Shaping a minibinder against a glutaredoxin

How can a helical protein hold a site that mixes exposed hydrocarbon with flexible charged side chains? Covering the nonpolar parts releases water, but any polar group buried alongside them needs a new partner. This is the problem posed by a loop-rich face of glutaredoxin from Pseudodesulfovibrio. The structures are all models, and every shift in binding comes from computation, not experiment.

Target: MAEVVIYGKPACPHTQKALNAYPEAEFRDVLASSQFLEESLHFSGGQRRIPVILKNGEPSIGFNGGS

Starting binder, 91 residues: SILERILREAEKTMDDVVDIMADEDVDELDSDEAISEAADEYLDSIYNELEKKAKENGESEDEVRRVFERFRSELFEEFKRKLRERVRERR

Structure prediction before any mutation:
């Protein structure tokens, strides 16, 4: 079971903070993959906001109140 | 090839990526230099994805570099043009 998946972009400070908090997370770069971008939008309900974080399949937008 | 497919998909989704960057960074995208840096970030992400897929499929770094260089200039200039337009629309 994938515990944490993080959608974002490398230069986003909040994406980097999330990656540091979950070093075992699978990072999905939305700049490079149409599939990851579409997944991110699906989980955020169409919002163009990053990071989107899946914890055991449950989505949330942002990290520690920042996006 | 799978590398070329990745690049063609990048071209097809460029508008959506531009929108994410414009929405995220509109206040910071206030100069030609900032626009160019955003386009470089986009290209860096594409290159990293090509390297990842090449590794998974046993393709060489030289092939990644060769394929990327075929698309680099067009992706860079088109991304900048689209990003400038989207930032202007939001101001």
């Amino acid at each position: 079971m994938a515990e944490v998946v993080i959608y974002g972009k490398p230069a986003c400070p909040h994406t980097q903070k999330a990656l540091n908090a979950y070093p075992e997370a699978e990072f999905r770069d939305v700049l490079a993959s149409s599939q990851f971008l579409e997944e991110s939008l699906h989980f955020s309900g169409g919002q163009r906001r990053i990071p989107v974080i899946l914890k055991n399949g449950e989505p949330s937008i942002g990290f520690n109140g920042g996006s | 090839s799978i590398l070329e497919r990745i690049l063609r998909e990048a071209e097809k989704t460029m508008d959506d990526v531009v929108d994410i960057m414009a929405d995220e960074d509109v206040d910071e995208l206030d100069s030609d230099e900032a626009i160019s840096e955003a386009a470089d970030e986009y290209l860096d992400s594409i290159y990293n994805e090509l390297e990842k897929k090449a590794k998974e499929n046993g393709e060489s770094e030289d092939e990644v570099r060769r394929v990327f260089e075929r698309f680099r200039s067009e992706l860079f200039e088109e991304f900048k043009r689209k990003l400038r337009e989207r930032v202007r629309e939001r101001r």

Initially, binder helix 1 runs past the target's Ser34, Leu37, Leu31, Arg48, Ile50 and Lys9, while helix 2 meets the target's Lys9, Ala11, Asp29, Leu31 and Ala32. Each step places mutations in the current lead, the best binder so far, and is compared with it.

1. What does p.Glu9Asp + p.Glu24Asp + p.Asp25Phe do in helix 1? Result: The variant underperforms in silico and is dropped. In the lead, binder Glu9 hydrogen-bonds to target Ser34, binder Glu24 rests on target Ile50, and binder Asp25 forms a salt bridge with target Lys9. Shorter acids may fall short, and phenylalanine cannot pair with a charge, but the variant's placement is too uncertain to tell.

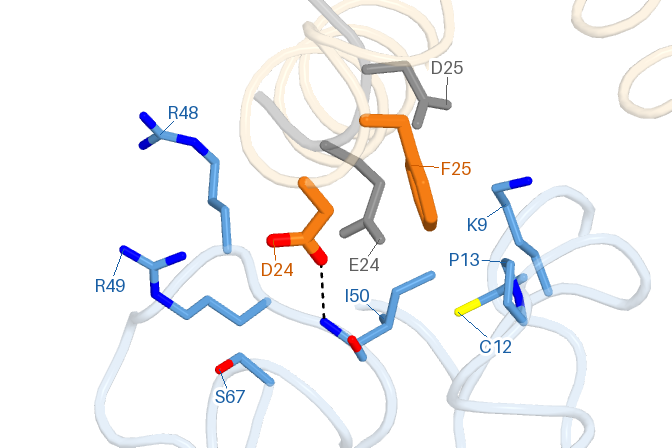
Mutations p.Glu24Asp + p.Asp25Phe near target Lys9 and Ile50, with old side chains gray, new ones orange and target residues blue. The close-ups each come from a single predicted structure, whose polar contacts are dashed; some don't hold up in repeat predictions, and the text doesn't count them.

2. How does p.Thr13Tyr + p.Asp25Ser fare? Result: Predicted binding is about the same, so the lead stands. Binder Tyr13 keeps threonine's contact with target Ser34 and also hydrogen-bonds to target Glu38, while binder Ser25 gives up the bridge to target Lys9. Gain and loss may cancel, or both may be minor.

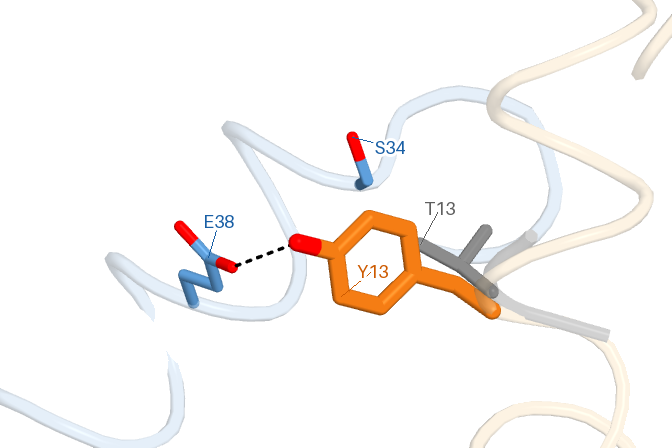
Mutation p.Thr13Tyr beside target Ser34 and Glu38.

3. What follows from p.Thr13Ile + p.Glu24Asn? Result: The modelled interface improves, and both mutations carry forward. Binder Ile13 extends its contact from target Ser34 to Ser33 and Leu37. Binder Asn24, where glutamate only leaned on target Ile50, hydrogen-bonds to the backbone of target Arg48 and Ile50. Added nonpolar cover and an amide able to donate hydrogen bonds could each contribute.

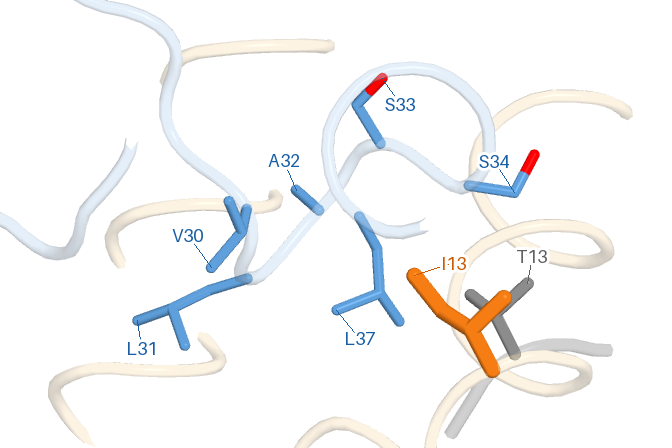
Mutation p.Thr13Ile beside target Ser33, Ser34 and Leu37.

4. What is the effect of p.Ile20Trp + p.Asp23Glu? Result: This is a far poorer predicted binder and is set aside. In the lead, binder Ile20 fits against target Leu37, Arg48 and Ile50, and binder Asp23 pairs with that arginine. The variant cannot be placed reliably. Tryptophan may crowd the space, or the longer acid may misalign the salt bridge.

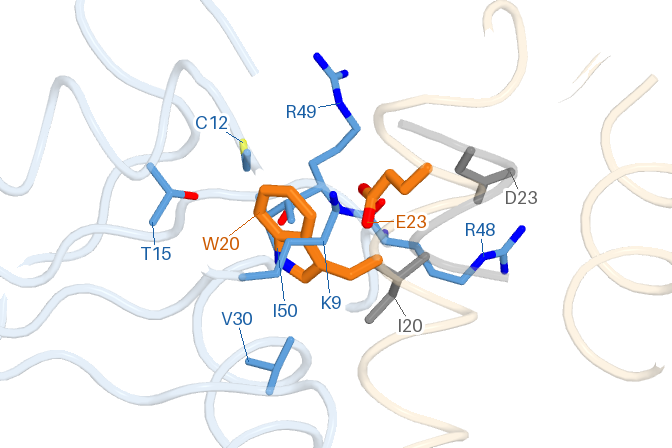
Mutations p.Ile20Trp + p.Asp23Glu, laid onto the earlier design's pose, near target Arg48 and Ile50.

5. Where does p.Val17Tyr + p.Met21Gly take the design? Result: It is greatly inferior by the score, leaving the lead unchanged. Binder Val17 and Met21 both cover target Leu31, with the methionine also reaching target Lys9. No trustworthy complex emerges after mutation. Plausibly tyrosine is too bulky, while glycine removes cover and loosens the helix.

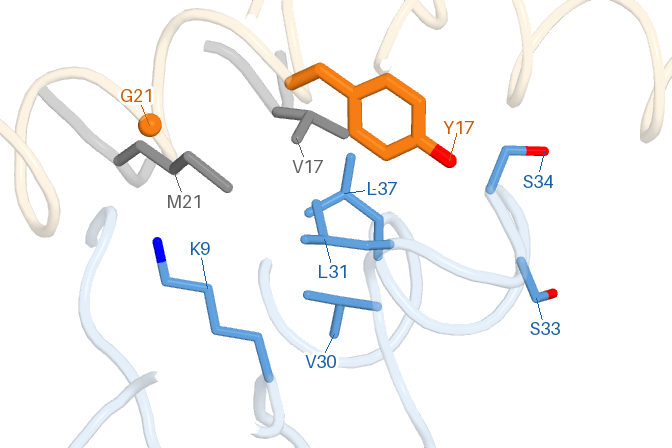
Mutations p.Val17Tyr + p.Met21Gly near target Lys9 and Leu31.

6. How does helix 2 respond to p.Glu41Tyr + p.Ile46Phe? Result: The pair is predicted to weaken binding sharply and is discarded. Binder Glu41 bridges to target Lys9, hydrogen-bonds to the backbone of target Ala11 and lies against target Leu31; binder Ile46 only grazes target Ala32. Losing the carboxylate is a likely cause, though the variant's position is unresolved and the phenylalanine may matter too.

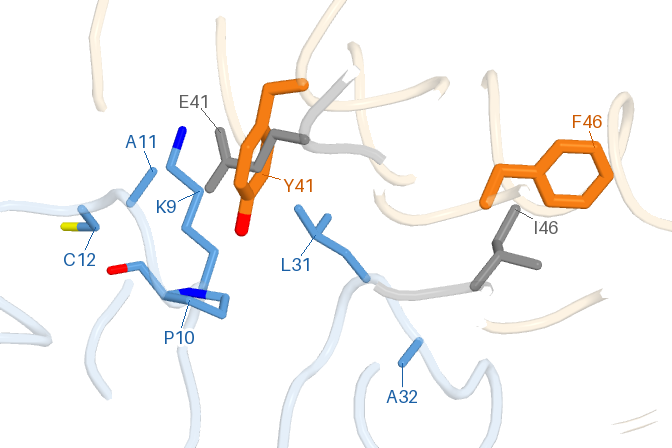
Mutations p.Glu41Tyr + p.Ile46Phe near target Lys9, Ala11 and Ala32.

7. What happens with p.Ile13Val + p.Ser45Asn? Result: The variant underperforms badly in silico, and the lead stays. Valine offers less hydrocarbon to target Leu37 than binder Ile13 does. Binder Ser45 hydrogen-bonds to target Asp29 right beside target Leu31, where asparagine may not fit. Without a dependable model of the complex, both explanations are tentative.

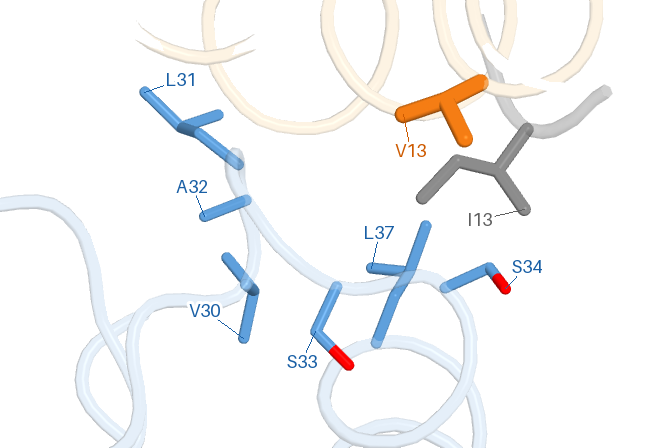
Mutation p.Ile13Val near target Ser34 and Leu37.

8. What comes of p.Ile13Met + p.Met21Phe? Result: The variant is superior by the score and becomes the current lead. Binder Met13 retains isoleucine's partners and adds target Ala32. Binder Phe21 meets target Lys9 and Leu31, as methionine did, but its rigid ring may cover them better. Elsewhere, binder Asp19 gains a salt bridge to target Arg48, and binder Ile20 leaves target Ile50.

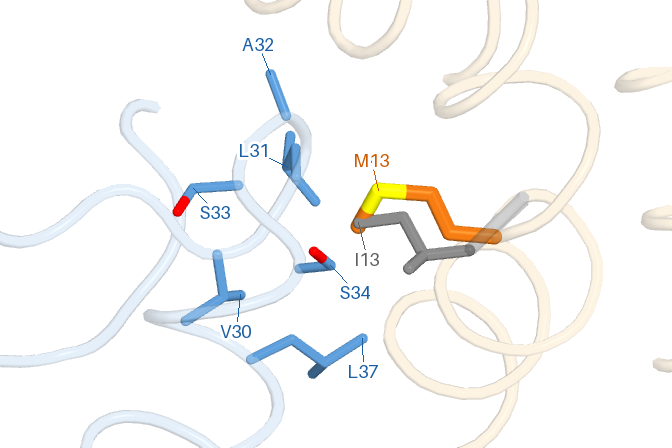
Mutation p.Ile13Met beside target Ala32, Ser34 and Leu37.

9. How does p.Phe21Met + p.Asn24Gln compare? Result: The modelled interface deteriorates, so neither mutation is kept. Binder Met21 holds target Leu31 but loses the ring's contact with target Lys9. Binder Gln24 hydrogen-bonds to the backbone of target Ile50 and Ser67, abandoning asparagine's contacts with target Arg48 and Arg49. The longer amide may suit this loop less well, though the loss could lie at either position.

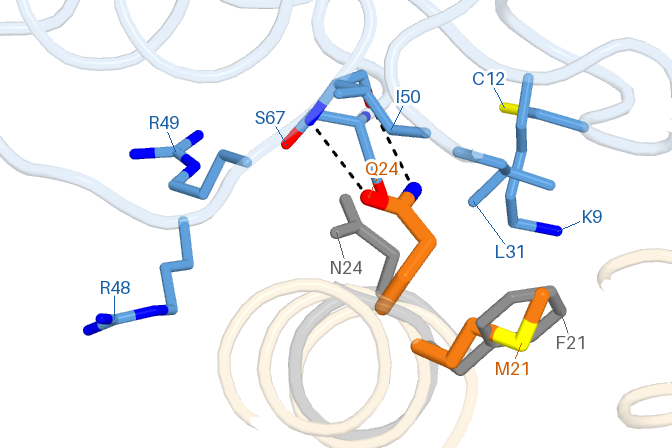
Mutations p.Asn24Gln + p.Phe21Met near target Lys9, Leu31, Ile50 and Ser67.

10. What does p.Asp16Trp + p.Arg90Glu bring? Result: It gives a poorer predicted binder and goes no further. Binder Trp16 touches target Glu38 as well as aspartate's partner, target Leu37. The helix 3 mutation removes a positive charge near target Arg48 without forming a lasting contact, and binder Glu49 settles against target Ala32. These seemingly helpful changes do not explain the outcome.

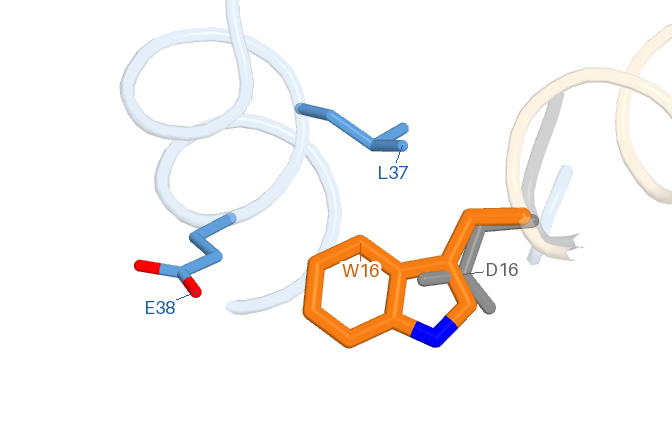
Mutation p.Asp16Trp beside target Leu37 and Glu38.

11. What is the outcome of p.Asn24Ala + p.Ser45Arg? Result: The variant is far inferior by the score and is dropped. Alanine lacks the amide that binder Asn24 offers to the backbone of target Arg48 and Ile50. Arginine could in principle pair with target Asp29, but may be too large for the place binder Ser45 occupies. The binding arrangement is too doubtful to separate these effects.

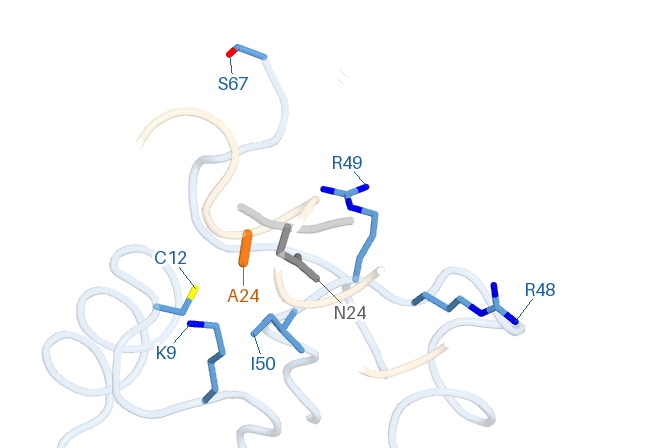
Mutation p.Asn24Ala near target Arg48, Arg49 and Ile50.

12. How does the design take p.Met13Ile + p.Asp16Thr + p.Tyr42Trp? Result: The combination is predicted to strengthen binding and is adopted. Where tyrosine only brushed target Leu31, binder Trp42 lies against it and hydrogen-bonds to its backbone, as an indole NH can. Binder Thr16 keeps contact with target Leu37, now without a charge. These features may outweigh the losses: binder Ile13 gives up target Ala32 and Ser33, binder Ile20 leaves target Leu37, and binder Asp19 loses its salt bridge.

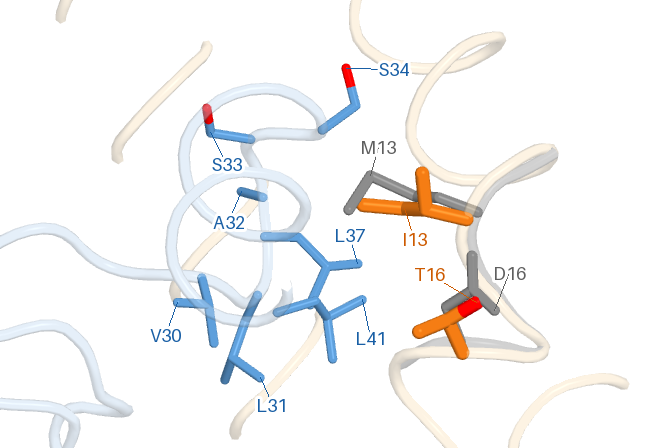
Mutations p.Met13Ile + p.Asp16Thr near target Ser34 and Leu37.

13. What does p.Glu9Leu + p.Ile13Ala + p.Asp19Glu + p.Glu41Gln do? Result: The modelled interface deteriorates severely, and the lead remains. Binder Leu9 cannot hydrogen-bond to target Ser34, and binder Ala13 falls short of target Leu37. Binder Gln41 still touches target Ala11 but loses the backbone bond, the bridge to target Lys9 and contact with target Leu31. A salt bridge from binder Glu19 to target Arg48 apparently cannot compensate.

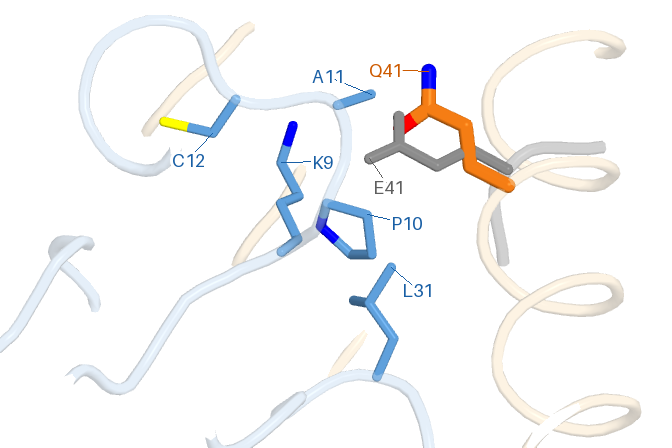
Mutation p.Glu41Gln near target Lys9, Ala11 and Leu31.

14. How does p.Ile13Thr + p.Thr16Asp + p.Asp25Asn perform? Result: It underperforms in silico and is not retained. Binder Thr13 loses target Leu37, which now meets the charged binder Asp16 and regains binder Ile20. Binder Asn25 reduces the salt bridge with target Lys9 to a hydrogen bond, and binder Val17 slips off target Leu31. Poorer nonpolar cover may be responsible, since step 2 lost that bridge with little net change.

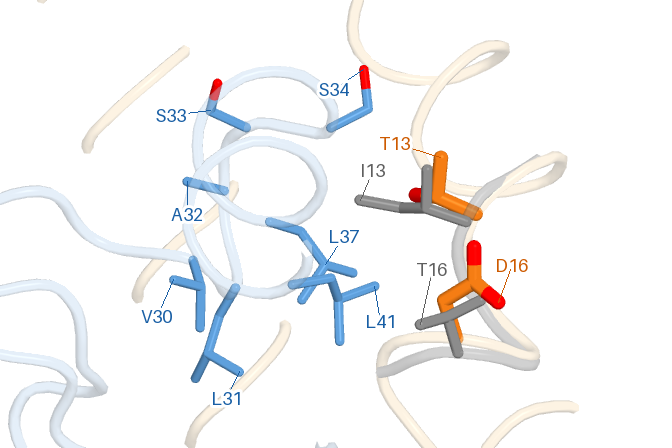
Mutations p.Ile13Thr + p.Thr16Asp near target Ser34 and Leu37.

15. What happens under p.Phe21Lys + p.Glu41Thr? Result: Predicted binding weakens drastically, so the lead is kept. Binder Phe21 and Glu41 both adjoin target Lys9 and Leu31. Adding a positive charge while removing the acid could repel that lysine and uncover the leucine, although the model finds no convincing placement to confirm this.

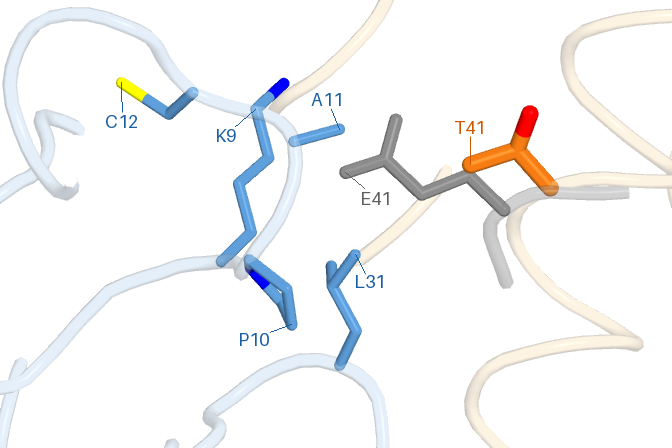
Mutation p.Glu41Thr near target Lys9, Ala11 and Leu31.

16. What follows p.Glu9Lys + p.Trp42Phe + p.Ser45Gly + p.Glu49Lys? Result: The variant is a much poorer predicted binder and is discarded. Hydrogen bonds vanish from binder position 9 to target Ser34, position 42 to target Leu31, and position 45 to target Asp29; phenylalanine and glycine have no side-chain donor. Binder Ile13 also disengages, and binder Glu41 loses its backbone bond. Binder Lys49 gains contact with target Ala32 and Ser33, and binder Asp19 bridges to target Arg48, apparently too little to offset this.

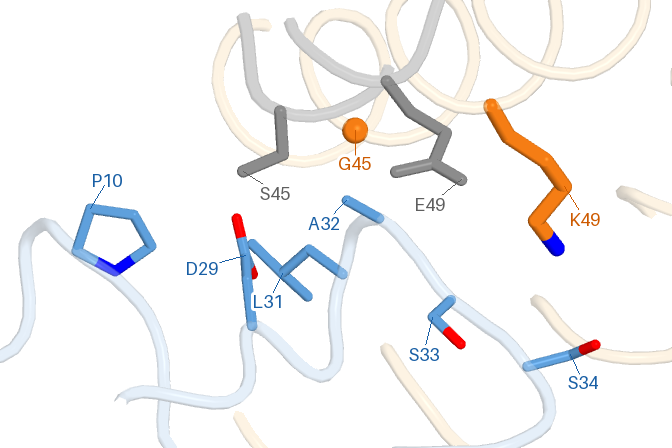
Mutations p.Ser45Gly + p.Glu49Lys near target Asp29, Ala32 and Ser33.

17. What is the effect of p.Leu7Ile + p.Ile46Val + p.Asn48Arg + p.Glu49His? Result: The variant outperforms the lead in silico and replaces it. Binder His49 sits against target Ala32 and Ser33, where glutamate only skimmed the alanine, and binder Ile13 gains target Ala32. Binder position 46 stays marginal, while binder positions 7 and 48 make no persistent contact before or after. The histidine ring is a plausible contributor, but is not tested alone.

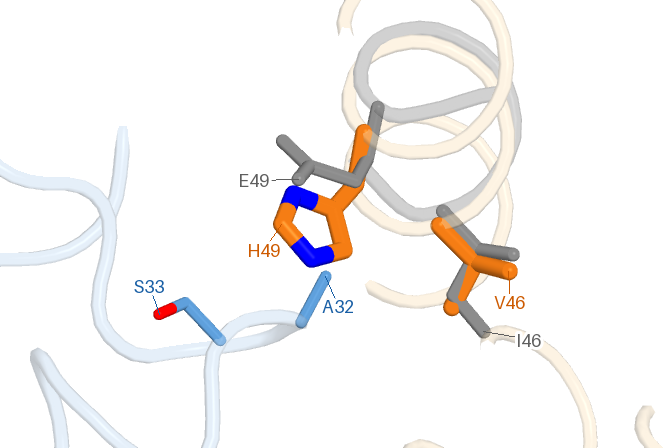
Mutations p.Glu49His + p.Ile46Val beside target Ala32 and Ser33.

18. How does p.Ile20Tyr + p.Asp23Gly turn out? Result: It is inferior by the score, by a wide margin, and is dropped. Binder Tyr20 reaches beyond target Arg48 to Lys9 and Ile50, but binder Gly23 forfeits the salt bridge to that arginine. Binder Ile13, Asp19 and Phe21 lose contact with target Ala32, Arg48 and Lys9, respectively. As in step 4, an aromatic at binder position 20 accompanies replacement of Asp23, so their effects remain entangled.

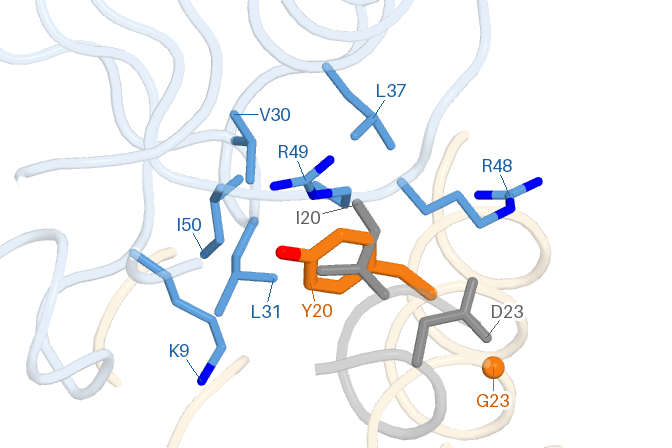
Mutations p.Ile20Tyr + p.Asp23Gly near target Lys9, Arg48 and Ile50.

19. What does p.Glu11Arg + p.Val26Leu do in helix 1? Result: The pair is predicted to strengthen binding and is kept. Neither binder position engages the target consistently, before or after, so contacts do not explain the gain. An effect on the binder's own fold or overall charge is possible.

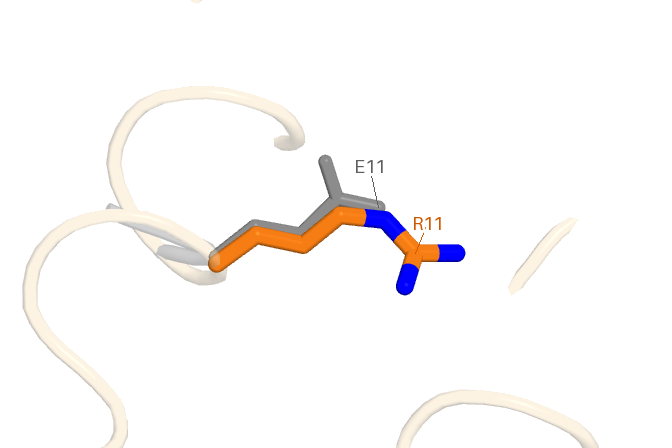
Mutation p.Glu11Arg, with no target residue close enough to be drawn.

The best design overall comes from step 19 and carries the surviving mutations from steps 3, 8, 12 and 17. It is a far better predicted binder than the start, with a confidently modelled interface.

Final binder: SILERIIREARKIMDTVVDIFADNDLDELDSDEAISEAADEWLDSVYRHLEKKAKENGESEDEVRRVFERFRSELFEEFKRKLRERVRERR

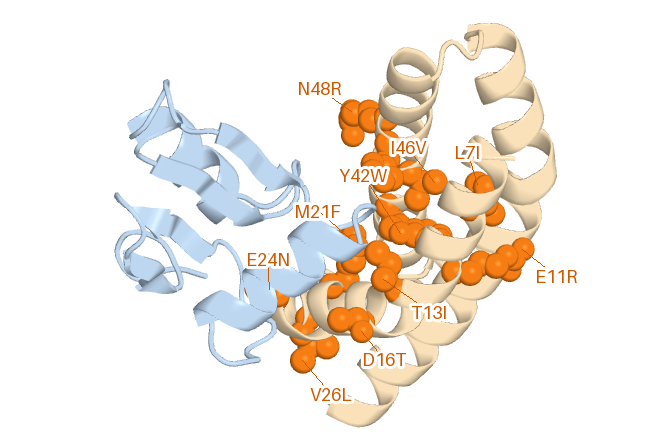
The whole final complex, with the target pale blue, the binder pale orange and side chains that differ from the start as orange spheres.

What does this target want from a binder? Since every step combines mutations, single-position preferences are inferences. The predictions favor nonpolar cover for the target's leucines: binder Val17, Phe21 and Trp42 around Leu31, and isoleucine or methionine at binder position 13, beside Thr16, over Leu37. Binder His49 extends the cover to target Ala32 and Ser33.

Around that cover, they favor polar groups of suitable reach. Binder Glu41 serves target Lys9 and the Ala11 backbone, binder Ser45 meets target Asp29, and binder Glu9 meets target Ser34. Binder Asp23 pairs with target Arg48 next to the compact binder Ile20. Binder Asn24 bonds to the backbone of the target's arginine-bearing loop, and binder Trp42 to that of target Leu31. The salt bridge from binder Asp25 looks more dispensable.

The predictions disfavor designs that replace binder Glu9, Asp23, Glu41 or Ser45, put an aromatic at position 20, shrink Ile13, or place glycine or lysine at position 21. Extra bulk and new contacts bring no predicted benefit in these designs when established hydrogen bonds and salt bridges are lost across several positions.